The target was a cupin domain-containing protein from Actinomycetota, possibly one domain of a longer chain. Its site spanned strands and loops from both ends of the sequence, and the binder was an antibody Fv, numbered sequentially along each chain. Every structure and every effect on binding described here came from a model's predictions, and none was measured.

Target sequence: MLIARTPQSNHAPQDWFTGDVWYEELIVAPEPFSLRMLSVHFAPGARSWWHTHPVEQVIHVTEGTALVQREGELVRAVAAGESVWFEPGVSHWHGAAPGTFMTHLAAQQADAAGETVAWLRPVTDAEYRAA

Starting design: VH: QVQLQQSDAELVKPGASVKISCKASGYTFTYSNMHWVKQKPEQGLEWIGYIVPKDDHTKYNEKFKGKATLTADKSSSTAYMQLNSLTSEDSAVYFCKMSLKGYWGQGTTLTVSS VL: DIVMTQSQKFMSTSLGNRVSVTCKASQNISNFLAWFQQKPGQSPKTLIYSASRRASGVPDRFTGSGSGTDFTLTINNVQSEDLAEYFCQQLYSAPLTFGGGTKLEIK

A model of the two together, with the target as the first chain:
């Protein structure tokens, strides 16, 4: 059993996010396991880049309204209390709806190479506003 | 057992081009980005850039734009770096490297000599 | 570009000692910092990622600490196989720059 306390808040890199984003690593399973859970905070209009996960990702919105988009689909809104599952290898992004903050939990695992995320490219303002 | 197997050492003339390969195994090639790093004894390690094999998106260190071209072949799980207009400054060991937790290739020594 | 500075180019120690290798970033990089070990004639090996997380197979005597701009790799109970050069790299913003390296010698 591992109890994680007092997680540090970190400002997310501009190479992976547009706008101001902070996150905490709430818990990371010890080796050889790779399950990790984060809390991620988005300022209004902030969002991740397009990215994939080699395994899978679940996000659960705890505050505000998220926007999410899977490659080839329209932008969708996700309310507080709702969850999204992202399948491996499929490009997606998530962020805060305009004019409000958003917080979500994220749960994800690493592949055999230890990779949890592959970052692709920024989400343009046009893509973001196409909601 | 992740492995990154790079092509053999190269000896080339100034002005030529070379293409270094990095064959990946032990993971799904399209699920991780491939980085390239240059090492010279006097100058240490320099990040060249990465390629995203899923969609061929690339990011380059400005210093290497025009010098290096990164490509990937999904069918052979192989990343490539082409270096153009070679000079003695390009003589180095070149590594491919996976992202976080980074497995490194064994390195490819490039010698550019007159 | 984010400049990564390892102010100690060379360090010398004895077996069993504790040594600290430092790395300073020119701006806040949060915890996006990795440490690598390169033994003579070998490719680099990842020791630490996310500033403080040990890579698989890395002995407990290697620890990483720091956040923001100041980072430390600590080697406790130095062993003869720790003879190597140690590099930090920031993973916060491209270009993903390295420190200049620190060579550890064992008396």
């Amino acid at each position: 059993m591992l109890i994680a306390r007092t997680p540090q808040s970190n400002h997310a890199p501009q190479d992976w996010f547009t706008g101001d984003v902070w996150y905490e690593e709430l818990i990371v399973a010890p080796e050889p396991f790779s399950l990790r859970m984060l809390s991620v905070h988005f300022a209004p209009g902030a969002r991740s880049w397009w990215h994939t996960h080699p395994v899978e990702q679940v996000i659960h919105v705890t505050e505000g309204t998220a926007l999410v988009q899977r490659e080839g689909e329209l932008v969708r809104a996700v309310a507080a209390g709702e969850s999204v599952w992202f399948e491996p290898g499929v490009s997606h992004w998530h962020g805060a709806a305009p004019g409000t903050f958003m917080t979500h939990l994220a749960a994800q695992q690493a592949d055999a190479a230890g990779e949890t995320v592959a970052w692709l490219r920024p989400v343009t303002d046009a893509e973001y506003r196409a909601a | 057992q992740v492995q990154l197997q790079q092509s053999d050492a190269e000896l080339v003339k100034p002005g030529a081009s070379v293409k270094i390969s990095c064959k990946a195994s032990g993971y799904t090639f399209t699920y991780s980005n491939m980085h390239w790093v240059k090492q010279k004894p006097e100058q240490g390690l320099e990040w060249i850039g990465y390629i995203v094999p899923k969609d061929d998106h690339t990011k380059y260190n400005e210093k290497f734009k025009g010098k290096a071209t990164l490509t990937a072949d999904k069918s052979s799980s192989t990343a490539y770096m082409q270096l153009n207009s070679l000079t003695s400054e390009d003589s180095a060991v070149y590594f491919c490297k996976m992202s976080l937790k980074g497995y490194w290739g064994q390195g490819t020594t490039l010698t550019v000599s007159s | 570009d984010i400049v990564m500075t390892q102010s100690q180019k060379f360090m010398s120690t004895s077996l069993g000692n504790r040594v600290s290798v430092t790395c300073k970033a020119s701006q806040n990089i949060s915890n996006f910092l990795a440490w690598f070990q390169q033994k003579p004639g070998q490719s680099p090996k990842t020791l630490i990622y996310s500033a403080s997380r040990r890579a698989s197979g890395v002995p407990d005597r290697f620890t990483g600490s720091g956040s923001g701009t100041d980072f430390t790799l600590t080697i406790n109970n130095v062993q003869s196989e720790d003879l190597a050069e140690y590099f930090c790299q920031q993973l916060y913003s491209a270009p993903l720059t390295f420190g200049g390296g620190t060579k550890l010698e064992i008396k």

At the outset, the heavy-chain loops lay mainly against the target's A113 to R121 stretch and around P88 and G89. The light-chain loops met the target's N10 to W16 segment, Y23 and V28. Each mutant was made from the best design so far, the incumbent, and compared with it.

The first mutant combined heavy-chain Y to D at position 31, heavy-chain Y to L at position 103 and light-chain F to G at position 32. Y31 had rested on the target's P54, P88 and G89, Y103 on A113, and F32 on P13, W16 and Y23. The changes were predicted to impair binding severely, and the model could not place the antibody reliably. Removing so much aromatic surface probably cost packing, though no single change could be blamed.

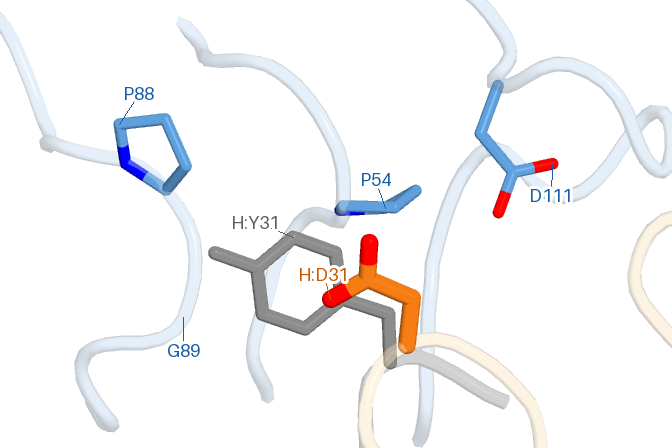
Heavy-chain Y to D at position 31 near the target's P54, P88 and G89, with the old side chain gray, the new one orange and target residues blue. Throughout, dashed lines are the polar contacts of just the one model drawn; the text follows the consensus of the predictions, so the two can differ.

Next came three light-chain changes: S to M at position 30, N to S at position 31 and Y to L at position 49. S30 had hydrogen-bonded to the target's N10 and N31 to Y23, while framework Y49 only grazed E31. By the model, this mutant was far less likely to bind. It had no dependable pose, so lost hydrogen bonding was only a possible explanation.

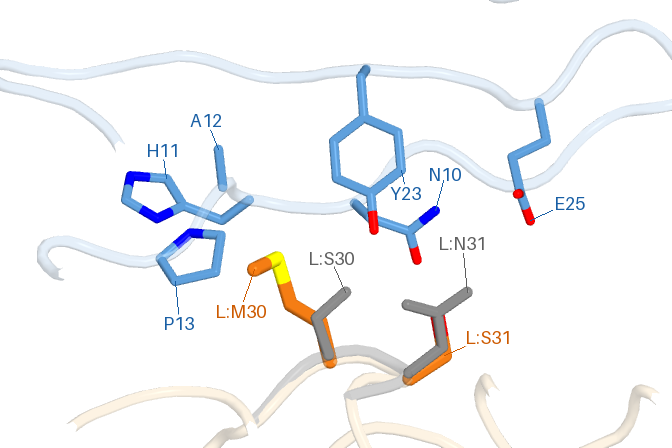
Light-chain S to M at position 30 and N to S at position 31, beside the target's N10, H11 and Y23.

A heavy-chain mutant carried D to E at position 55, H to W at position 57 and L to F at position 100. In CDR-H2, D55 had touched the target's L120, and H57 had bonded to the L120 backbone and leaned on R121. In CDR-H3, L100 scarcely reached E115. The predicted effect was positive, and this became the incumbent. In a shifted pose, E55 formed a salt bridge with R121, W57 covered W49, L120, R121 and P122, and F100 lay against T52, H53, P54, V117 and A118. The larger rings plausibly buried surface that their predecessors had left open.

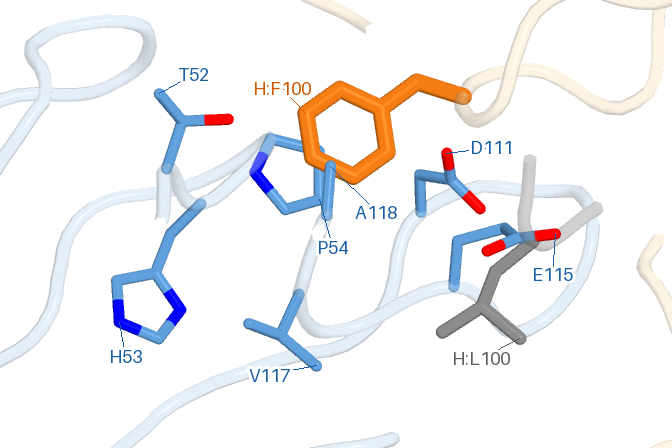
Heavy-chain L to F at position 100, with the target's T52, H53, P54, V117 and A118.

Heavy-chain F to L at position 100 was then tried alone, removing the ring from that T52 to A118 patch. This was predicted to impair binding. Leucine touched only the target's W16, and heavy-chain Y50 lost its bond to the L120 backbone. The phenylalanine thus appeared to contribute in its own right and was kept.

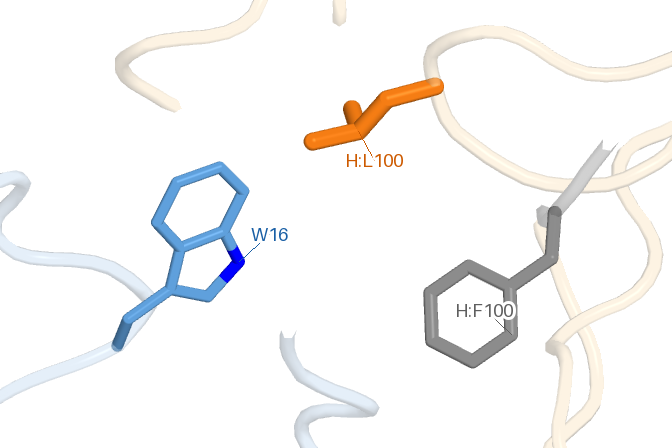
Heavy-chain F to L at position 100, beside the target's W16.

Light-chain S to A at position 52 altered a CDR-L2 residue that only brushed the target's E31. The model judged the mutant less likely to bind. Alanine made no lasting contact, the pose moved, and heavy-chain bonds to the target's T52 and L120 disappeared. The serine's own faint contact did not explain this.

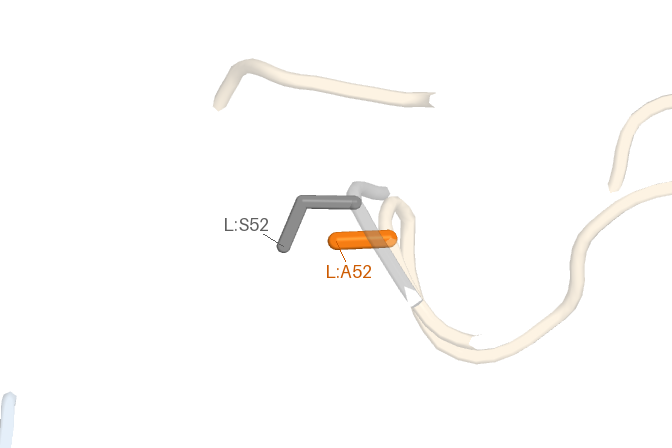
Light-chain S to A at position 52, with no target residue close enough to draw.

Light-chain S to N at position 30 followed. In the incumbent's pose, this CDR-L1 serine sat at the edge of contact with the target's N10 and Y23. The change was predicted to be advantageous and was carried forward. Asparagine settled against N10 and hydrogen-bonded to Y23 and the H11 backbone. Its longer amide, both donor and acceptor, seemed to span a gap that serine could not.

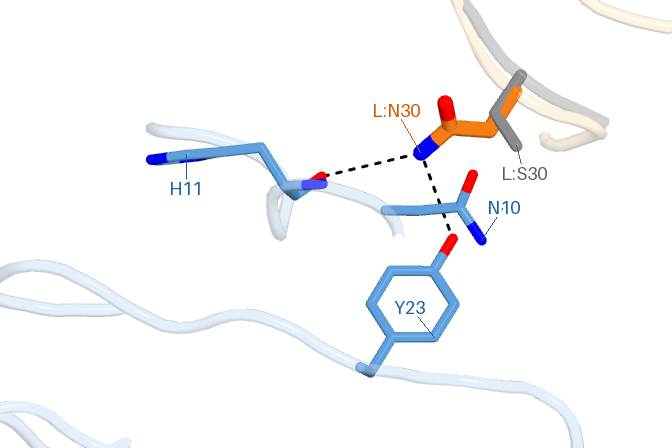
Light-chain S to N at position 30, among the target's N10, H11 and Y23.

On this new background, heavy-chain F to L at position 100 was tested again, with the ring still lying on the target's T52, H53, P54, V117 and A118. Its predicted effect was negative. Leucine again reached only W16, and heavy-chain W57 lost contact with L120. Both backgrounds suggested that this spot needed a broad ring more than it needed hydrophobicity alone.

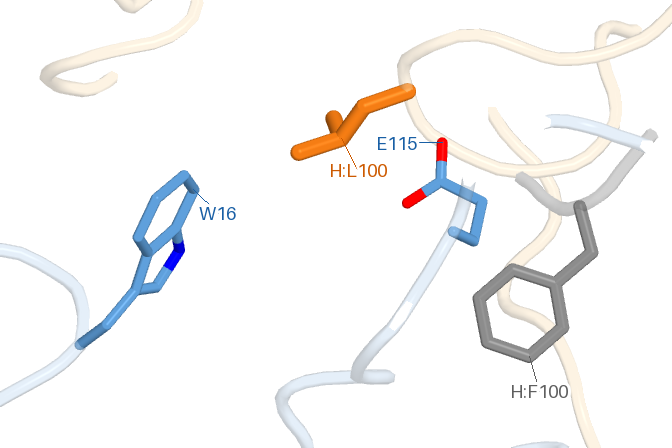
Heavy-chain F to L at position 100, with the target's W16 and E115.

Heavy-chain V to L at position 52 lengthened a CDR-H2 side chain that rested on the target's L120. This was predicted to be highly damaging. Leucine kept that contact, but heavy-chain E55 came close to the target's like-charged E71, and light-chain F32 left Y23. The added bulk may have disturbed a snug fit, although the contacts only partly explained so large a loss.

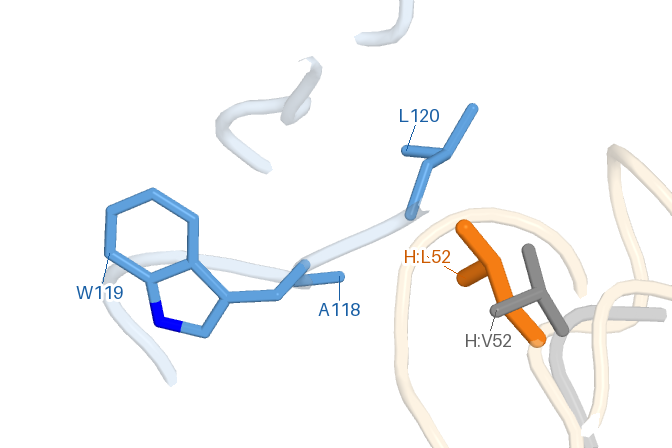
Heavy-chain V to L at position 52, against the target's A118, W119 and L120.

Another mutant paired heavy-chain Y to N at position 31 with light-chain R to K at position 53. Y31 had touched the target's G89 and made a backbone hydrogen bond to T52. R53 had lain on V28 and bonded to the backbone of A29 and F33, despite sitting near the positive R36. Binding was predicted to be greatly impaired. The pose shifted, leaving N31 barely within reach of G89 and A118, and K53 of V28. Lysine preserved the charge but lacked arginine's flat, multiply bonding tip. Either that or the missing tyrosine ring could have been responsible.

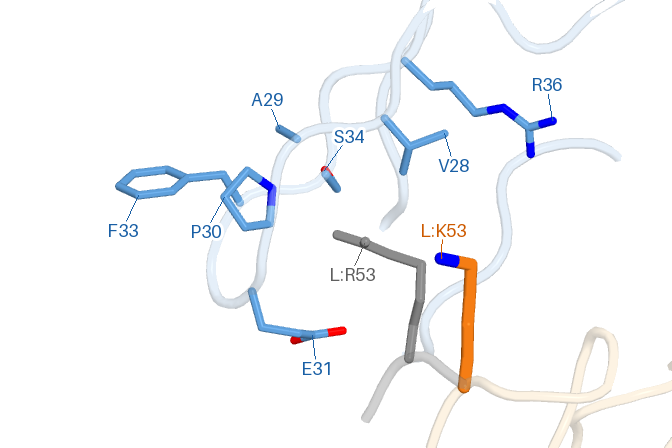
Light-chain R to K at position 53, near the target's V28, A29, F33 and R36.

In light-chain CDR-L2, R to Y at position 54 was combined with A to R at position 55. R54 had held the target's E31 through packing, a salt bridge and a backbone hydrogen bond, and A55 had touched A113. The predicted effect was strongly negative. In the altered pose, tyrosine only skimmed E31 and the new arginine found no steady partner. Moving the charge one position along apparently failed to replace the ion pair, and crowding at position 55 may have added to the cost.

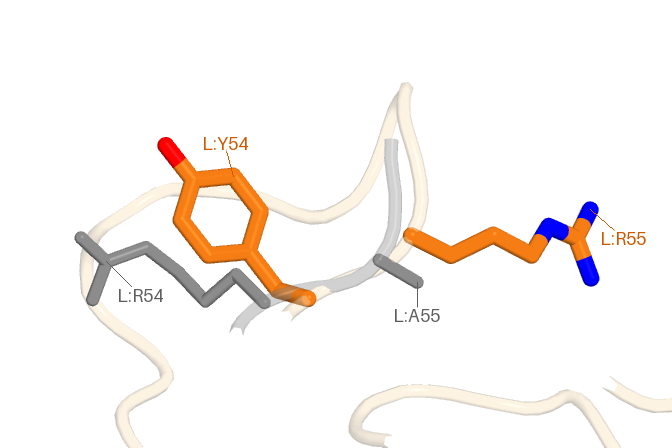
Light-chain R to Y at position 54 and A to R at position 55, with no target residue close enough to draw.

The next heavy-chain pair was E to D at position 55 and K to Y at position 101. E55 had packed and formed a salt bridge with the target's R121, while K101 had offered just a backbone hydrogen bond to D111. The pair was predicted to improve binding and became the incumbent. Aspartate, the starting residue, retained the salt bridge. Tyrosine lay over G114 and E115 and made a backbone hydrogen bond to E115, while heavy-chain F100 moved from T52 and H53 toward W16. A flat ring suits the exposed backbone at a glycine, but its share of the gain was not isolated.

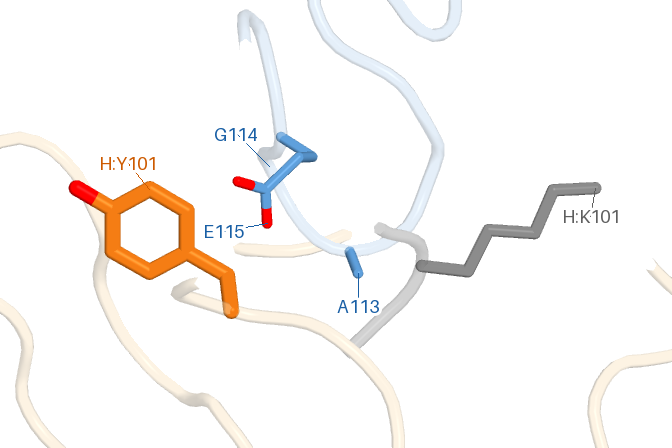
Heavy-chain K to Y at position 101, over the target's A113, G114 and E115.

Heavy-chain W to V at position 57 replaced the indole that covered the target's W49, L120, R121 and P122. The model made this mutant much less likely to bind. Valine barely reached L120, and heavy-chain Y50 lost its bond to that residue's backbone. A short side chain was probably unable to cover so wide a patch.

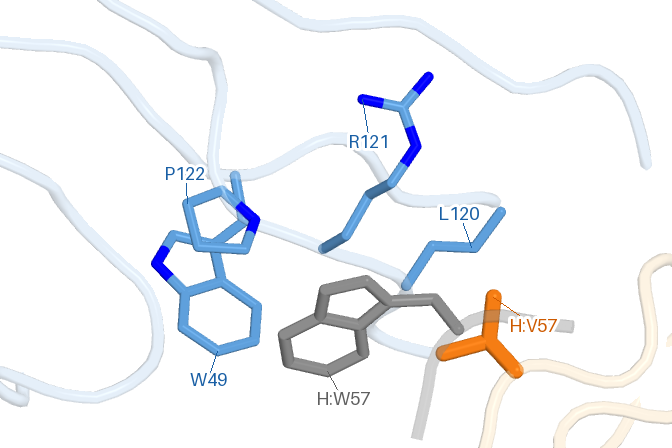
Heavy-chain W to V at position 57, facing the target's W49, L120, R121 and P122.

A further mutant joined heavy-chain Y to F at position 31, heavy-chain W to F at position 57 and light-chain S to M at position 56. Y31 had engaged the target's T52 and G89, W57 the patch around W49 and P122, and S56 had met A112 by packing and a backbone-to-backbone bond. Together they were predicted to be damaging. F31 and M56 preserved their contacts, whereas F57 kept L120, R121 and P122 but missed W49. Light-chain Y92 and L96 also lost the target's W16. The smaller ring at position 57 was a plausible cause, in line with the valine result, but was not tested alone.

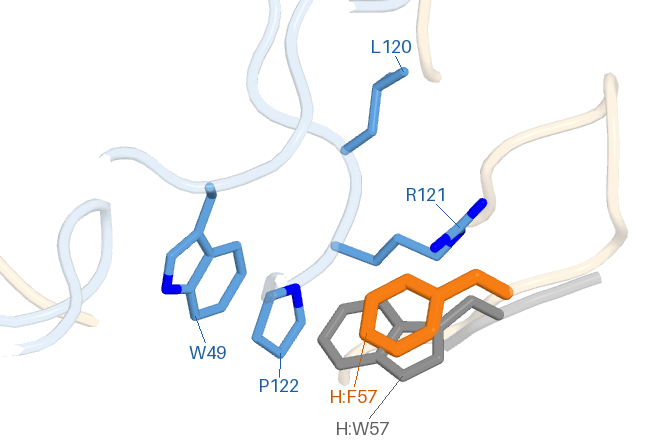
Heavy-chain W to F at position 57, beside the target's W49, L120, R121 and P122.

Heavy-chain S to A at position 99 was tried with light-chain S to D at position 93. These serines had hydrogen-bonded to the target's E115 and D15, respectively. The changes were predicted to be tolerated, with no clear difference, and the incumbent stayed. A99 still touched E115, while D93 bonded to the backbone of Q14 and D15 but sat near the negative D15 side chain. The new bonds may have offset that repulsion and the lost hydroxyl.

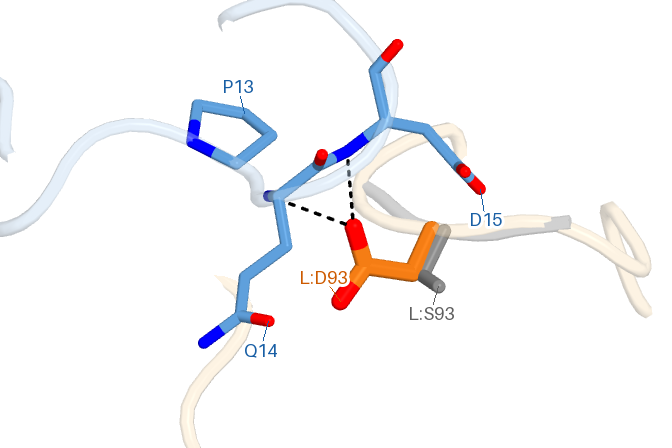
Light-chain S to D at position 93, next to the target's P13, Q14 and D15.

Heavy-chain N to L at position 33 accompanied light-chain F to W at position 32. N33 had hydrogen-bonded to the target's W119 backbone, and F32 had rested on P13. By the model, binding became less likely. L33 packed against A118 and L120, and W32 reached P13, W16 and W119 while bonding to Y23. This extra contact perhaps failed to compensate for losing the N33 bond and another from heavy-chain S99 to E115.

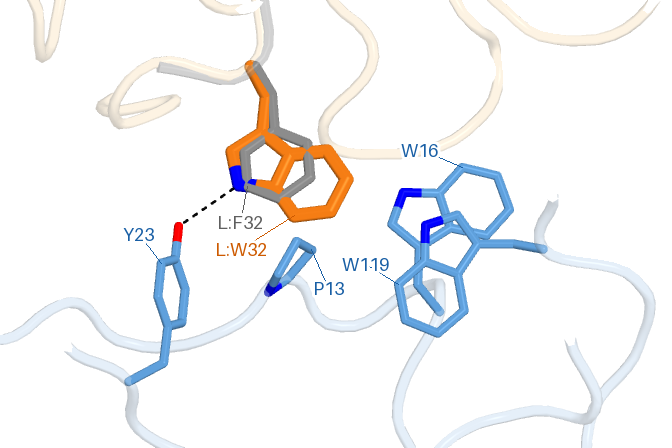
Light-chain F to W at position 32, among the target's P13, W16, Y23 and W119.

Light-chain A to F at position 55 enlarged a residue that had lightly touched the target's A112 and A113. The predicted damage was large. Phenylalanine did pack on A113, but heavy-chain contacts with T52, L120 and E71 were lost. As arginine may have done here, the bulky group probably pushed the partners out of register.

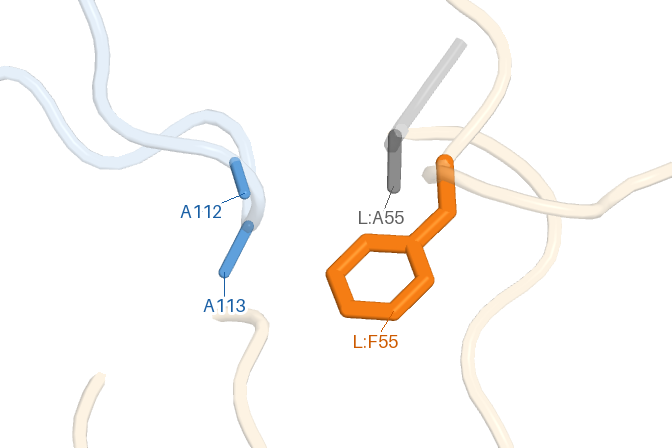
Light-chain A to F at position 55, beside the target's A112 and A113.

The best design overall was the incumbent carrying heavy-chain W57, F100 and Y101 and light-chain N30, with heavy-chain position 55 back at aspartate. It was predicted to be far more likely to bind than the start, and its modelled interface was confident.

Final design: VH: QVQLQQSDAELVKPGASVKISCKASGYTFTYSNMHWVKQKPEQGLEWIGYIVPKDDWTKYNEKFKGKATLTADKSSSTAYMQLNSLTSEDSAVYFCKMSFYGYWGQGTTLTVSS VL: DIVMTQSQKFMSTSLGNRVSVTCKASQNINNFLAWFQQKPGQSPKTLIYSASRRASGVPDRFTGSGSGTDFTLTINNVQSEDLAEYFCQQLYSAPLTFGGGTKLEIK

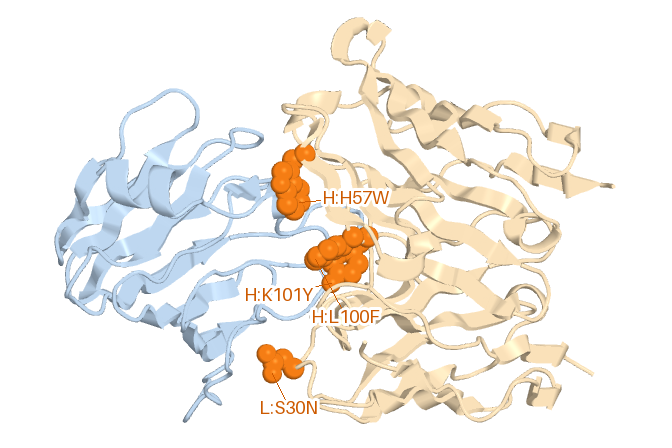
The final complex, with the target pale blue, the binder pale orange and side chains that differ from the start as orange spheres.

For this target, the predictions favored large heavy-chain aromatics: tryptophan at position 57 over the target's W49 and L120 to P122, and phenylalanine at position 100, which ended up against W16 and W119. With less direct evidence, they favored tyrosine at position 101 over G114 and E115, and an acid at position 55 facing R121. On the light chain, they favored asparagine at position 30 to link the target's N10, H11 and Y23.

Combined changes suggested keeping heavy-chain Y31 and N33 and light-chain F32, R53 and R54, the arginines serving the target's V28 to F33 stretch. The predictions disfavored shrinking heavy-chain positions 57 and 100, enlarging heavy-chain V52 or light-chain A55, and removing the hydroxyl of light-chain S52. Added bulk was favored where it appeared to cover open target surface without displacing the existing hydrogen bonds.